# Shaping a minibinder against bacterial dihydrofolate reductase

The starting design is a three-helix, 68-residue minibinder that lays its third helix across bacterial dihydrofolate reductase, with the other two helices touching the edges of the site.

Target: MQLIAIVAHDENLLIGRDGGLPWHIPEDLRHFKRVTTGYPILMGRKVFEEIGRKPLPNRRNVVLTSGHYPGIECYDAIDKALQALKEEDKVFVIGGGEIYRQLLENCTYMYVTLVEGMHDGDVFFPEYRHQLGSVWVEQAREIHEGYTFLEYKRS

Starting binder: MTLKEKQLEIAKKMLDGAEELGKKYKDMPLEEAIEKIDKALIEAAKKSKSPLLVAAVYLIAMDELEKQ

Predicted complex (target, then binder):
């Protein structure tokens, strides 16, 4: 099983504010769909609440929470969630900030959308940029107006 | 009704409409349909206090559009 982070962050590692995204990039949402469709997505309770308590279609949705949601696969510990997912080929970590902080060290690959600029917010992705060229090796770069798609592999 | 309960009712209505949004443009070229839905996302996101919910609605709509 390969654990993969997928994230969009700005030039200051910002990933959210007030429970949401500070930018509106439909192309990034299509990218997320292309990459994650058919694979499990692993998220914290706050992210699941923010998407309206409805699982994203065509993906196994797994929520880290001490609570429960009817019909939703929930685990109250990371090791329990990873054990349940151990037979999967790939699992995508989709946030939020606390979930990224706890799981990034277990990830062997990252899909990063670098959003141009700096935005106001209070949720950040873990600092990893001092590890570029050592721990994290760039695999792909696709430059667009206002954002860049990047892929990194743990060496 | 509390603010949270009102927000959840709005979220349910948006999510219930997401598949219909995808179906709305099924009879036109895919690139044109994507442009229409992209524009709808941007307009909804400007008005919404829940951008992740708007993103979820978009993803559901796009999944439905591409079933064709």
């Amino acid at each position: 099983m390969q654990l993969i982070a997928i994230v969009a962050h700005d030039e200051n590692l910002l990933i959210g504010r007030d429970g949401g995204l500070p930018w509106h990039i439909p192309e990034d949402l299509r990218h997320f769909k292309r990459v994650t469709t058919g694979y499990p997505i692993l998220m914290g309770r706050k992210v699941f609440e923010e998407i309206g308590r409805k699982p994203l279609p065509n993906r196994r949705n797994v929520v880290l929470t001490s609570g429960h949601y009817p019909g939703i696969e929930c685990y109250d510990a990371i090791d329990k969630a990873l054990q349940a997912l151990k037979e999967e080929d790939k699992v995508f970590v989709i946030g939020g900030g606390e979930i990224y902080r706890q799981l990034l060290e277990n990830c062997t690959y990252m899909y990063v959308t670098l959003v141009e600029g700096m935005h106001d917010g209070d949720v950040f992705f873990p600092e990893y940029r001092h590890q570029l060229g050592s721990v994290w090796v760039e695999q792909a770069r696709e430059i667009h107006e206002g954002y860049t798609f990047l892929e990194y592999k743990r060496s | 009704m509390t603010l949270k309960e009102k927000q959840l009712e709005i979220a349910k209505k948006m999510l219930d409409g997401a598949e219909e949004l995808g179906k709305k443009y099924k009879d036109m070229p895919l690139e044109e349909a994507i442009e229409k839905i992209d524009k709808a996302l941007i307009e909804a996101a400007k008005k919404s206090k829940s951008p992740l919910l708007v993103a979820a609605v978009y993803l559901i709509a796009m999944d439905e559009l591409e079933k064709q």

Helix 3 covers a hydrophobic surface that includes target Leu29, Phe32, Ile51 and Leu56. Around it, acidic binder residues pair with target Arg30, Lys33 and Arg59. All structures and binding outcomes here are computer predictions, with designs judged by a model's rating of the interface rather than by experiment.

## 1. E66R

What happens when binder Glu66, which forms a salt bridge with target Lys33, reverses its charge?

Predicted binding is essentially unchanged, and the starting design stays. Arg66 finds no lasting partner, but the binder shifts and its Glu19 pairs with target Lys54, perhaps compensating.

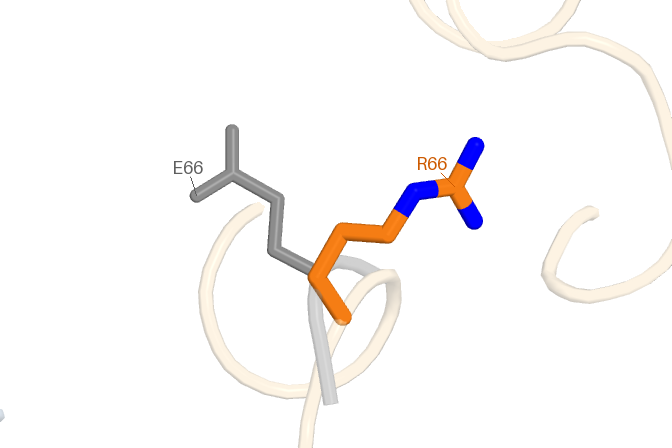
E66R with the old binder overlaid on the new pose, old side chain gray and new orange; target residues, blue elsewhere, are too distant to draw. These views use one predicted model apiece and draw its polar contacts as dashes; some don't hold up in repeat predictions, and the text doesn't count them.

## 2. L15P

Can proline replace Leu15, which rests against target Gly52 and Lys54 from helix 1?

The change is predicted to be severely damaging. No reliable pose emerges, probably because proline disrupts the helix's backbone hydrogen bonding.

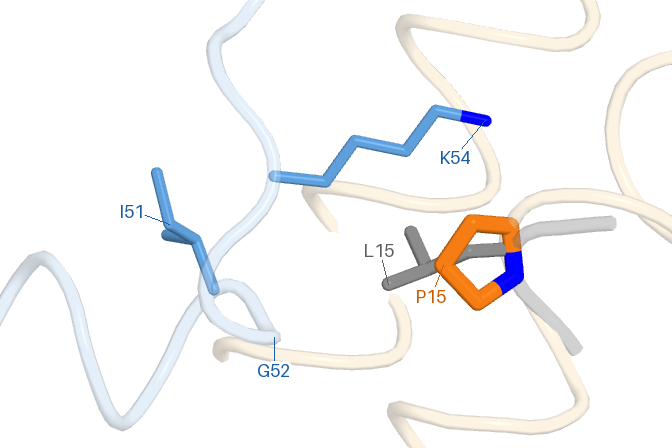
L15P beside target Ile51, Gly52 and Lys54.

## 3. L41W/A56F

Binder Leu41 in helix 2 touches target Pro26 and Leu29, while binder Ala56 meets target Ile51. Do aromatic rings suit these sites?

This candidate is expected to reduce affinity sharply. Trp41 adds target His24 and Ile25 to its neighbors, and Phe56 adds target Leu56, but the backbone hydrogen bond between binder Leu53 and target Glu50 disappears. The bulk may disturb how the helices sit.

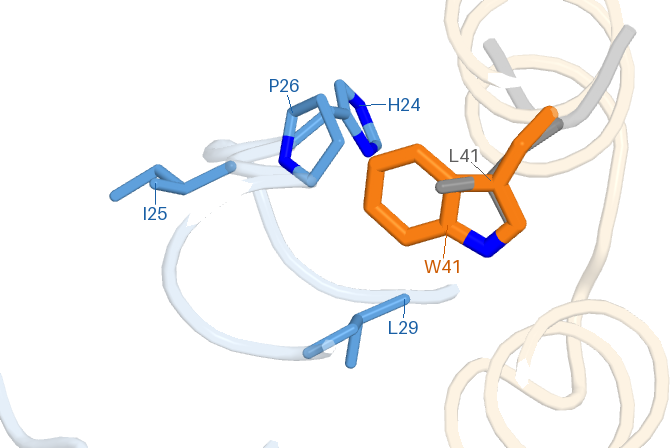
L41W among target His24, Ile25, Pro26 and Leu29.

## 4. L41I/Y58L

Binder Leu41 and Tyr58 both contact target Pro26 and Leu29, and the tyrosine also hydrogen-bonds to target Arg30. How do isoleucine and leucine fare instead?

The pair is far inferior by the score. With no dependable pose, contacts cannot explain why, though losing the broad tyrosine ring is a plausible cause.

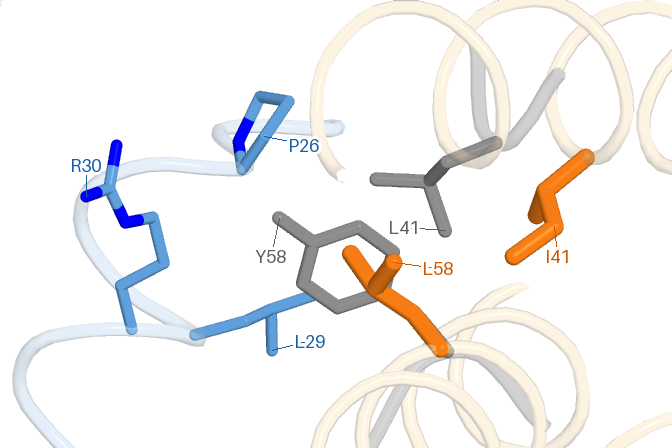
Y58L and L41I near target Pro26, Leu29 and Arg30.

## 5. A55I

What follows from enlarging Ala55, which touches target Leu29 from helix 3?

Predicted binding is improved, making this the best design so far. Ile55 reaches target Phe32 as well as Leu29, probably filling hydrophobic space that alanine leaves empty. Binder Ser50 also gains a hydrogen bond to target Glu50.

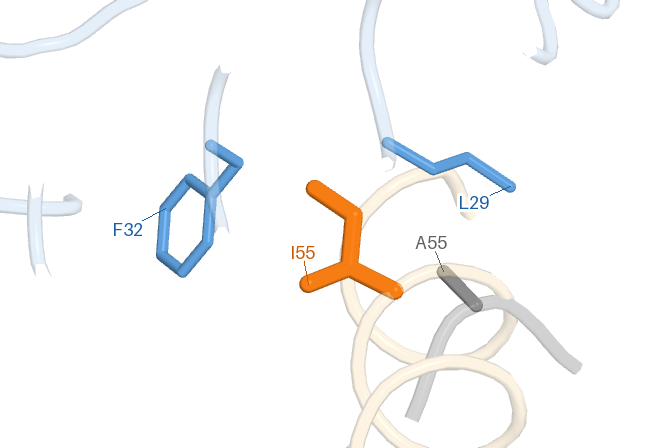
A55I with target Leu29 and Phe32.

## 6. K12E/L52P

Binder Lys12 grazes target Gly52, and Leu52, near the start of helix 3, now lies against target Val47. What do glutamate and proline do here?

Together they are computed to be unfavorable. Glu12 has no stable contact, while Pro52 touches target Val47 and Glu50. Binder Leu53, Ile55 and Ile60 each lose packing, suggesting that helix 3 sits less snugly.

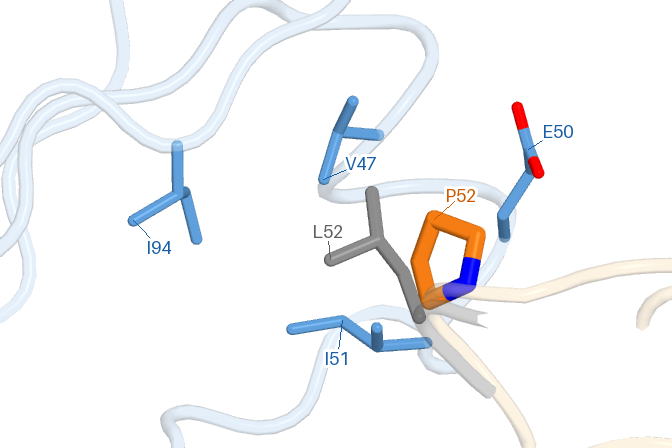
L52P near target Val47, Glu50, Ile51 and Ile94.

## 7. L15N/L52M

What if binder Leu15, against target Gly52 and Lys54, turns polar while binder Leu52, against target Val47, becomes methionine?

The combination is expected to enhance affinity and is carried forward. Asn15 hydrogen-bonds to the backbone of target Ile51 and still touches Lys54. Met52 spans target Val47 and Ile94, a reach that suits its long, flexible side chain. Either change could supply the gain.

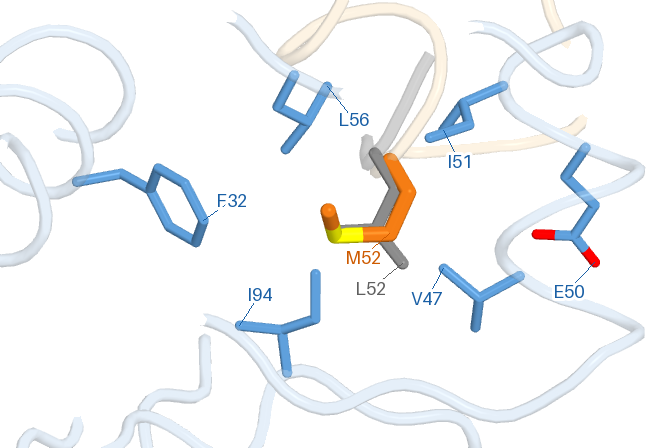
L52M among target Phe32, Val47, Glu50, Ile51, Leu56 and Ile94.

## 8. Y58I/L59M

Binder Tyr58 now covers target Leu29, Arg30 and Lys33, while its neighbor Leu59 nestles among target Phe32, Lys33, Leu56, Pro57 and Arg59. Can other hydrophobic residues stand in?

Predicted binding is greatly reduced. Met59 keeps the leucine's partners, but Ile58 retains only target Leu29, and binder Glu66 loses its salt bridge. The missing ring is the likelier cause, although the changes are not tested separately.

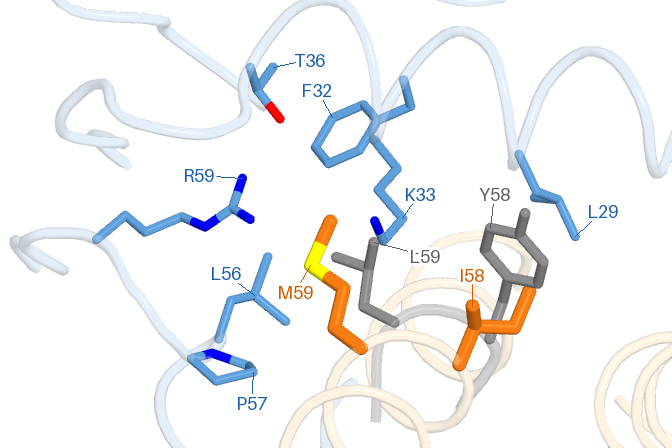
L59M and Y58I with target Leu29, Phe32, Lys33, Thr36, Leu56, Pro57 and Arg59.

## 9. I55V/E66D

Binder Ile55 contacts target Leu29 and Phe32, and binder Glu66 pairs with target Lys33. Does trimming a carbon from each matter?

The candidate is inferior by the score. Both shorter residues keep their partners, so the contacts offer no explanation, though looser packing is possible.

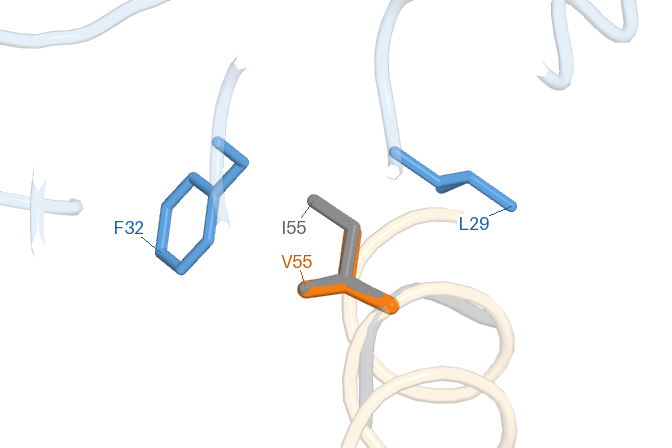
I55V beside target Leu29 and Phe32.

## 10. V54P/I55V

How does the same trimming of Ile55 fare alongside proline at binder Val54, which leans on target Leu29?

These changes are expected to reduce affinity. Both positions hold their contacts, but binder Ile60 leaves target Pro57. Valine at 55 now appears in two weaker candidates, hinting that it is too small, though proline may also strain helix 3.

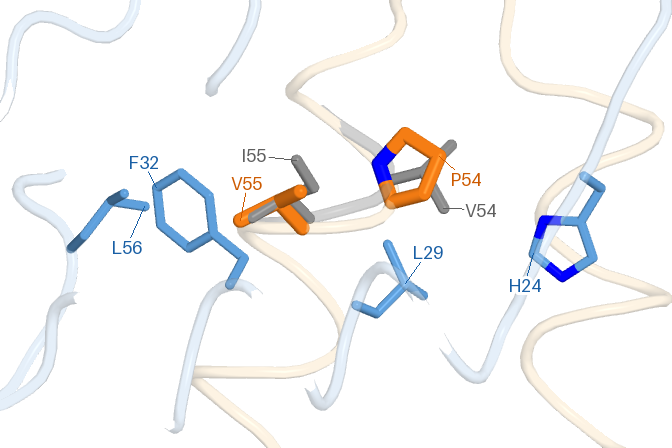
I55V and V54P near target His24, Leu29, Phe32 and Leu56.

## 11. M52K/D63L

Binder Met52 touches target Val47 and Ile94, while binder Asp63 meets target Pro57 and hydrogen-bonds to Asn58. What if the first gains a charge and the second loses one?

The result is computed to be highly unfavorable, and the binder cannot be placed with confidence. Burying lysine among hydrophobic residues is probably costly, and leucine cannot replace the aspartate's hydrogen bond.

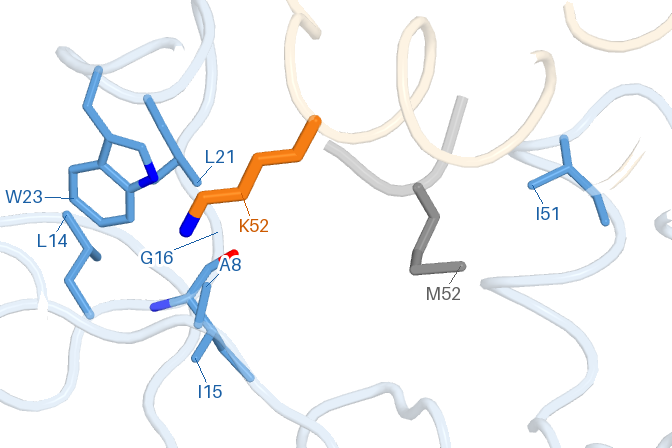
M52K overlaid on the earlier design's pose, with target Ala8, Leu14, Ile15, Gly16, Leu21, Trp23 and Ile51.

## 12. L8K/K49P

Leu8 in helix 1 lies against target Gly52 and Arg53, and binder loop residue Lys49 touches target Gly19. How are lysine and proline received?

They are predicted to be very damaging. Lys8 trades packing for a positive charge near target Arg53, which likely repels it. Pro49 only brushes target Arg17 and Gly20.

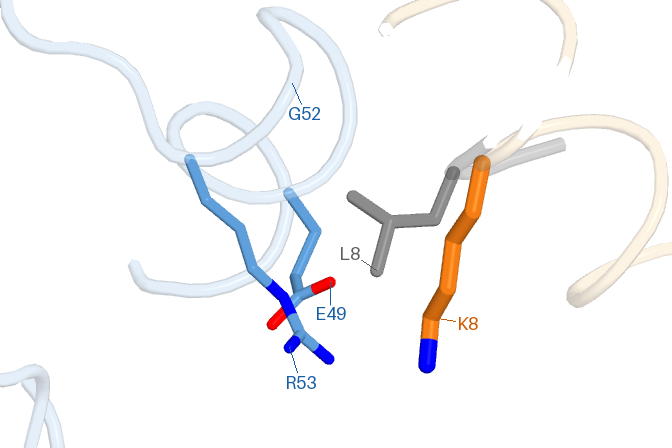
L8K near target Glu49, Gly52 and Arg53.

## 13. L8F/K12P

What about phenylalanine at that same Leu8, with proline replacing binder Lys12, which skims target Gly52?

A large drop in affinity is expected. Phe8 keeps only target Arg53, and Pro12 meets target Gly52. Binder Asn15 and Ile60 both lose target Lys54, possibly because proline distorts helix 1.

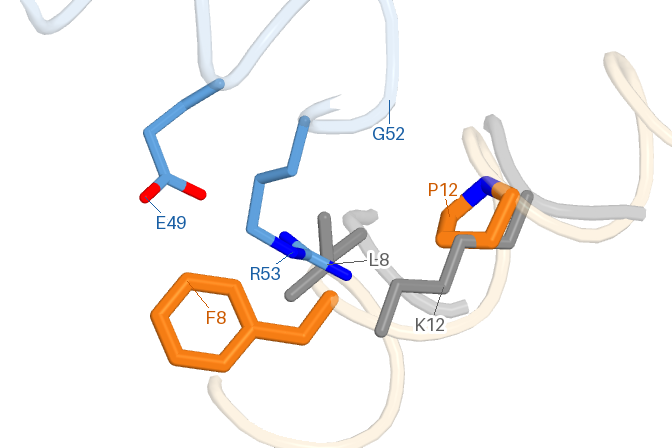
L8F and K12P with target Glu49, Gly52 and Arg53.

## 14. N15H/Y58K

Binder Asn15 bonds to the backbone of target Ile51, and binder Tyr58 spans target Leu29, Arg30 and Lys33. Can histidine and lysine take over?

By the score, this candidate is far inferior. His15 preserves the hydrogen bond. Lys58 touches target Leu29 and bonds to the backbone of Pro26, but brings its charge close to target Arg30. Repulsion and lost ring packing are plausible causes.

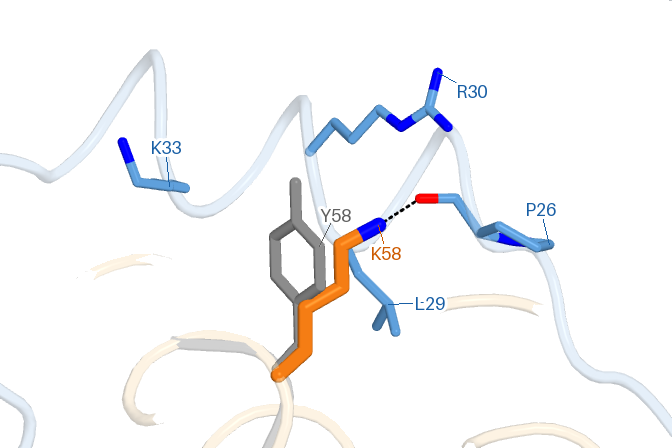
Y58K among target Pro26, Leu29, Arg30 and Lys33.

## 15. D27G/I42E

Binder loop residue Asp27 has no lasting target contact, and Ile42 in helix 2 only grazes target His24. Do changes this peripheral register?

They are predicted to be advantageous, and the candidate becomes the best design so far. Gly27 stays clear of the target and Glu42 still just brushes its His24, so the contacts do not explain the gain.

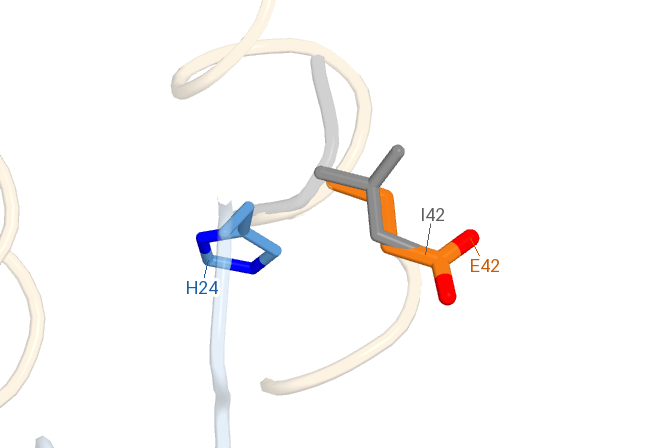
I42E beside target His24.

## 16. I34T/I55L

Ile34 in helix 2 lightly touches target Arg30, while binder Ile55 sits against target Leu29 and Phe32. What comes of threonine and leucine here?

Both are predicted to be tolerated, with no clear gain, so they are not kept. Each retains its contacts, although binder Val54 loses target Leu29. Leucine apparently fills the space about as well as isoleucine.

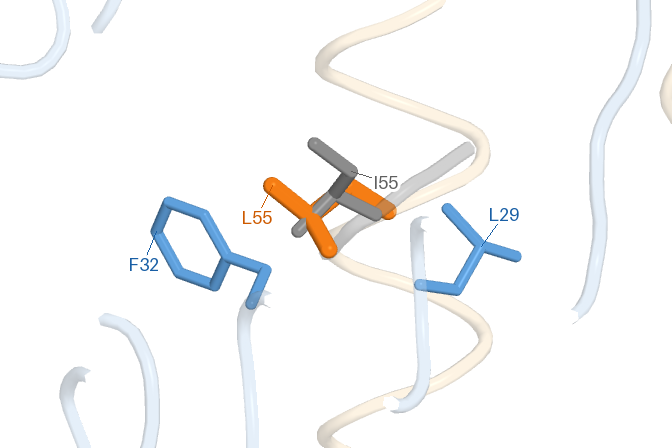
I55L with target Leu29 and Phe32.

## The final design and what this target wants

The best design overall is candidate 15, carrying L15N/D27G/I42E/L52M/A55I. Its predicted binding is greatly improved over the start, and its interface is modelled with confidence.

Final binder: MTLKEKQLEIAKKMNDGAEELGKKYKGMPLEEAIEKIDKALEEAAKKSKSPMLVIAVYLIAMDELEKQ

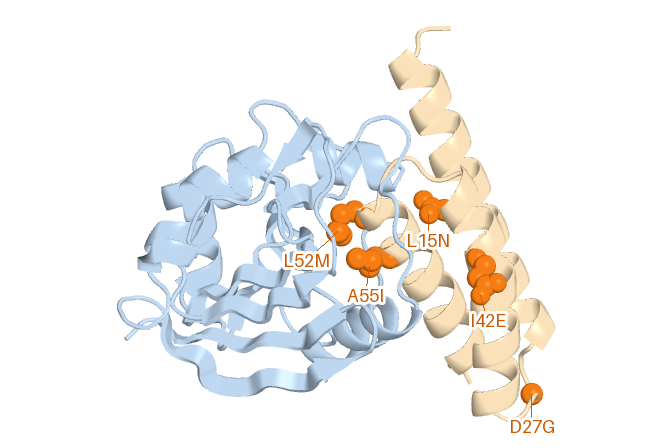
The final complex, with the target pale blue, the binder pale orange and side chains that differ from the start as orange spheres.

The predictions favor a hydrophobic face on helix 3. Binder position 55 suits isoleucine or leucine against target Leu29 and Phe32, position 52 suits methionine reaching target Val47 and Ile94, and Leu59 sits centrally on that face. Binder Tyr58 appears worth keeping: every candidate replacing it falls far behind, although each also carries another change.

Around this core, the favored design uses polar partners. Binder Asn15 bonds to the backbone of target Ile51, and binder Asp63 to target Asn58. Binder Glu19, Asp38 and Glu66 pair with target Lys54, Arg30 and Lys33 respectively, though the last bridge seems replaceable in the starting design.

Drawing mostly on paired changes, the predictions disfavor proline in the helices, bulky aromatics at binder positions 41 and 56 together, lysine at the hydrophobic position 52, and lysine at positions 8 or 58, where it faces a target arginine.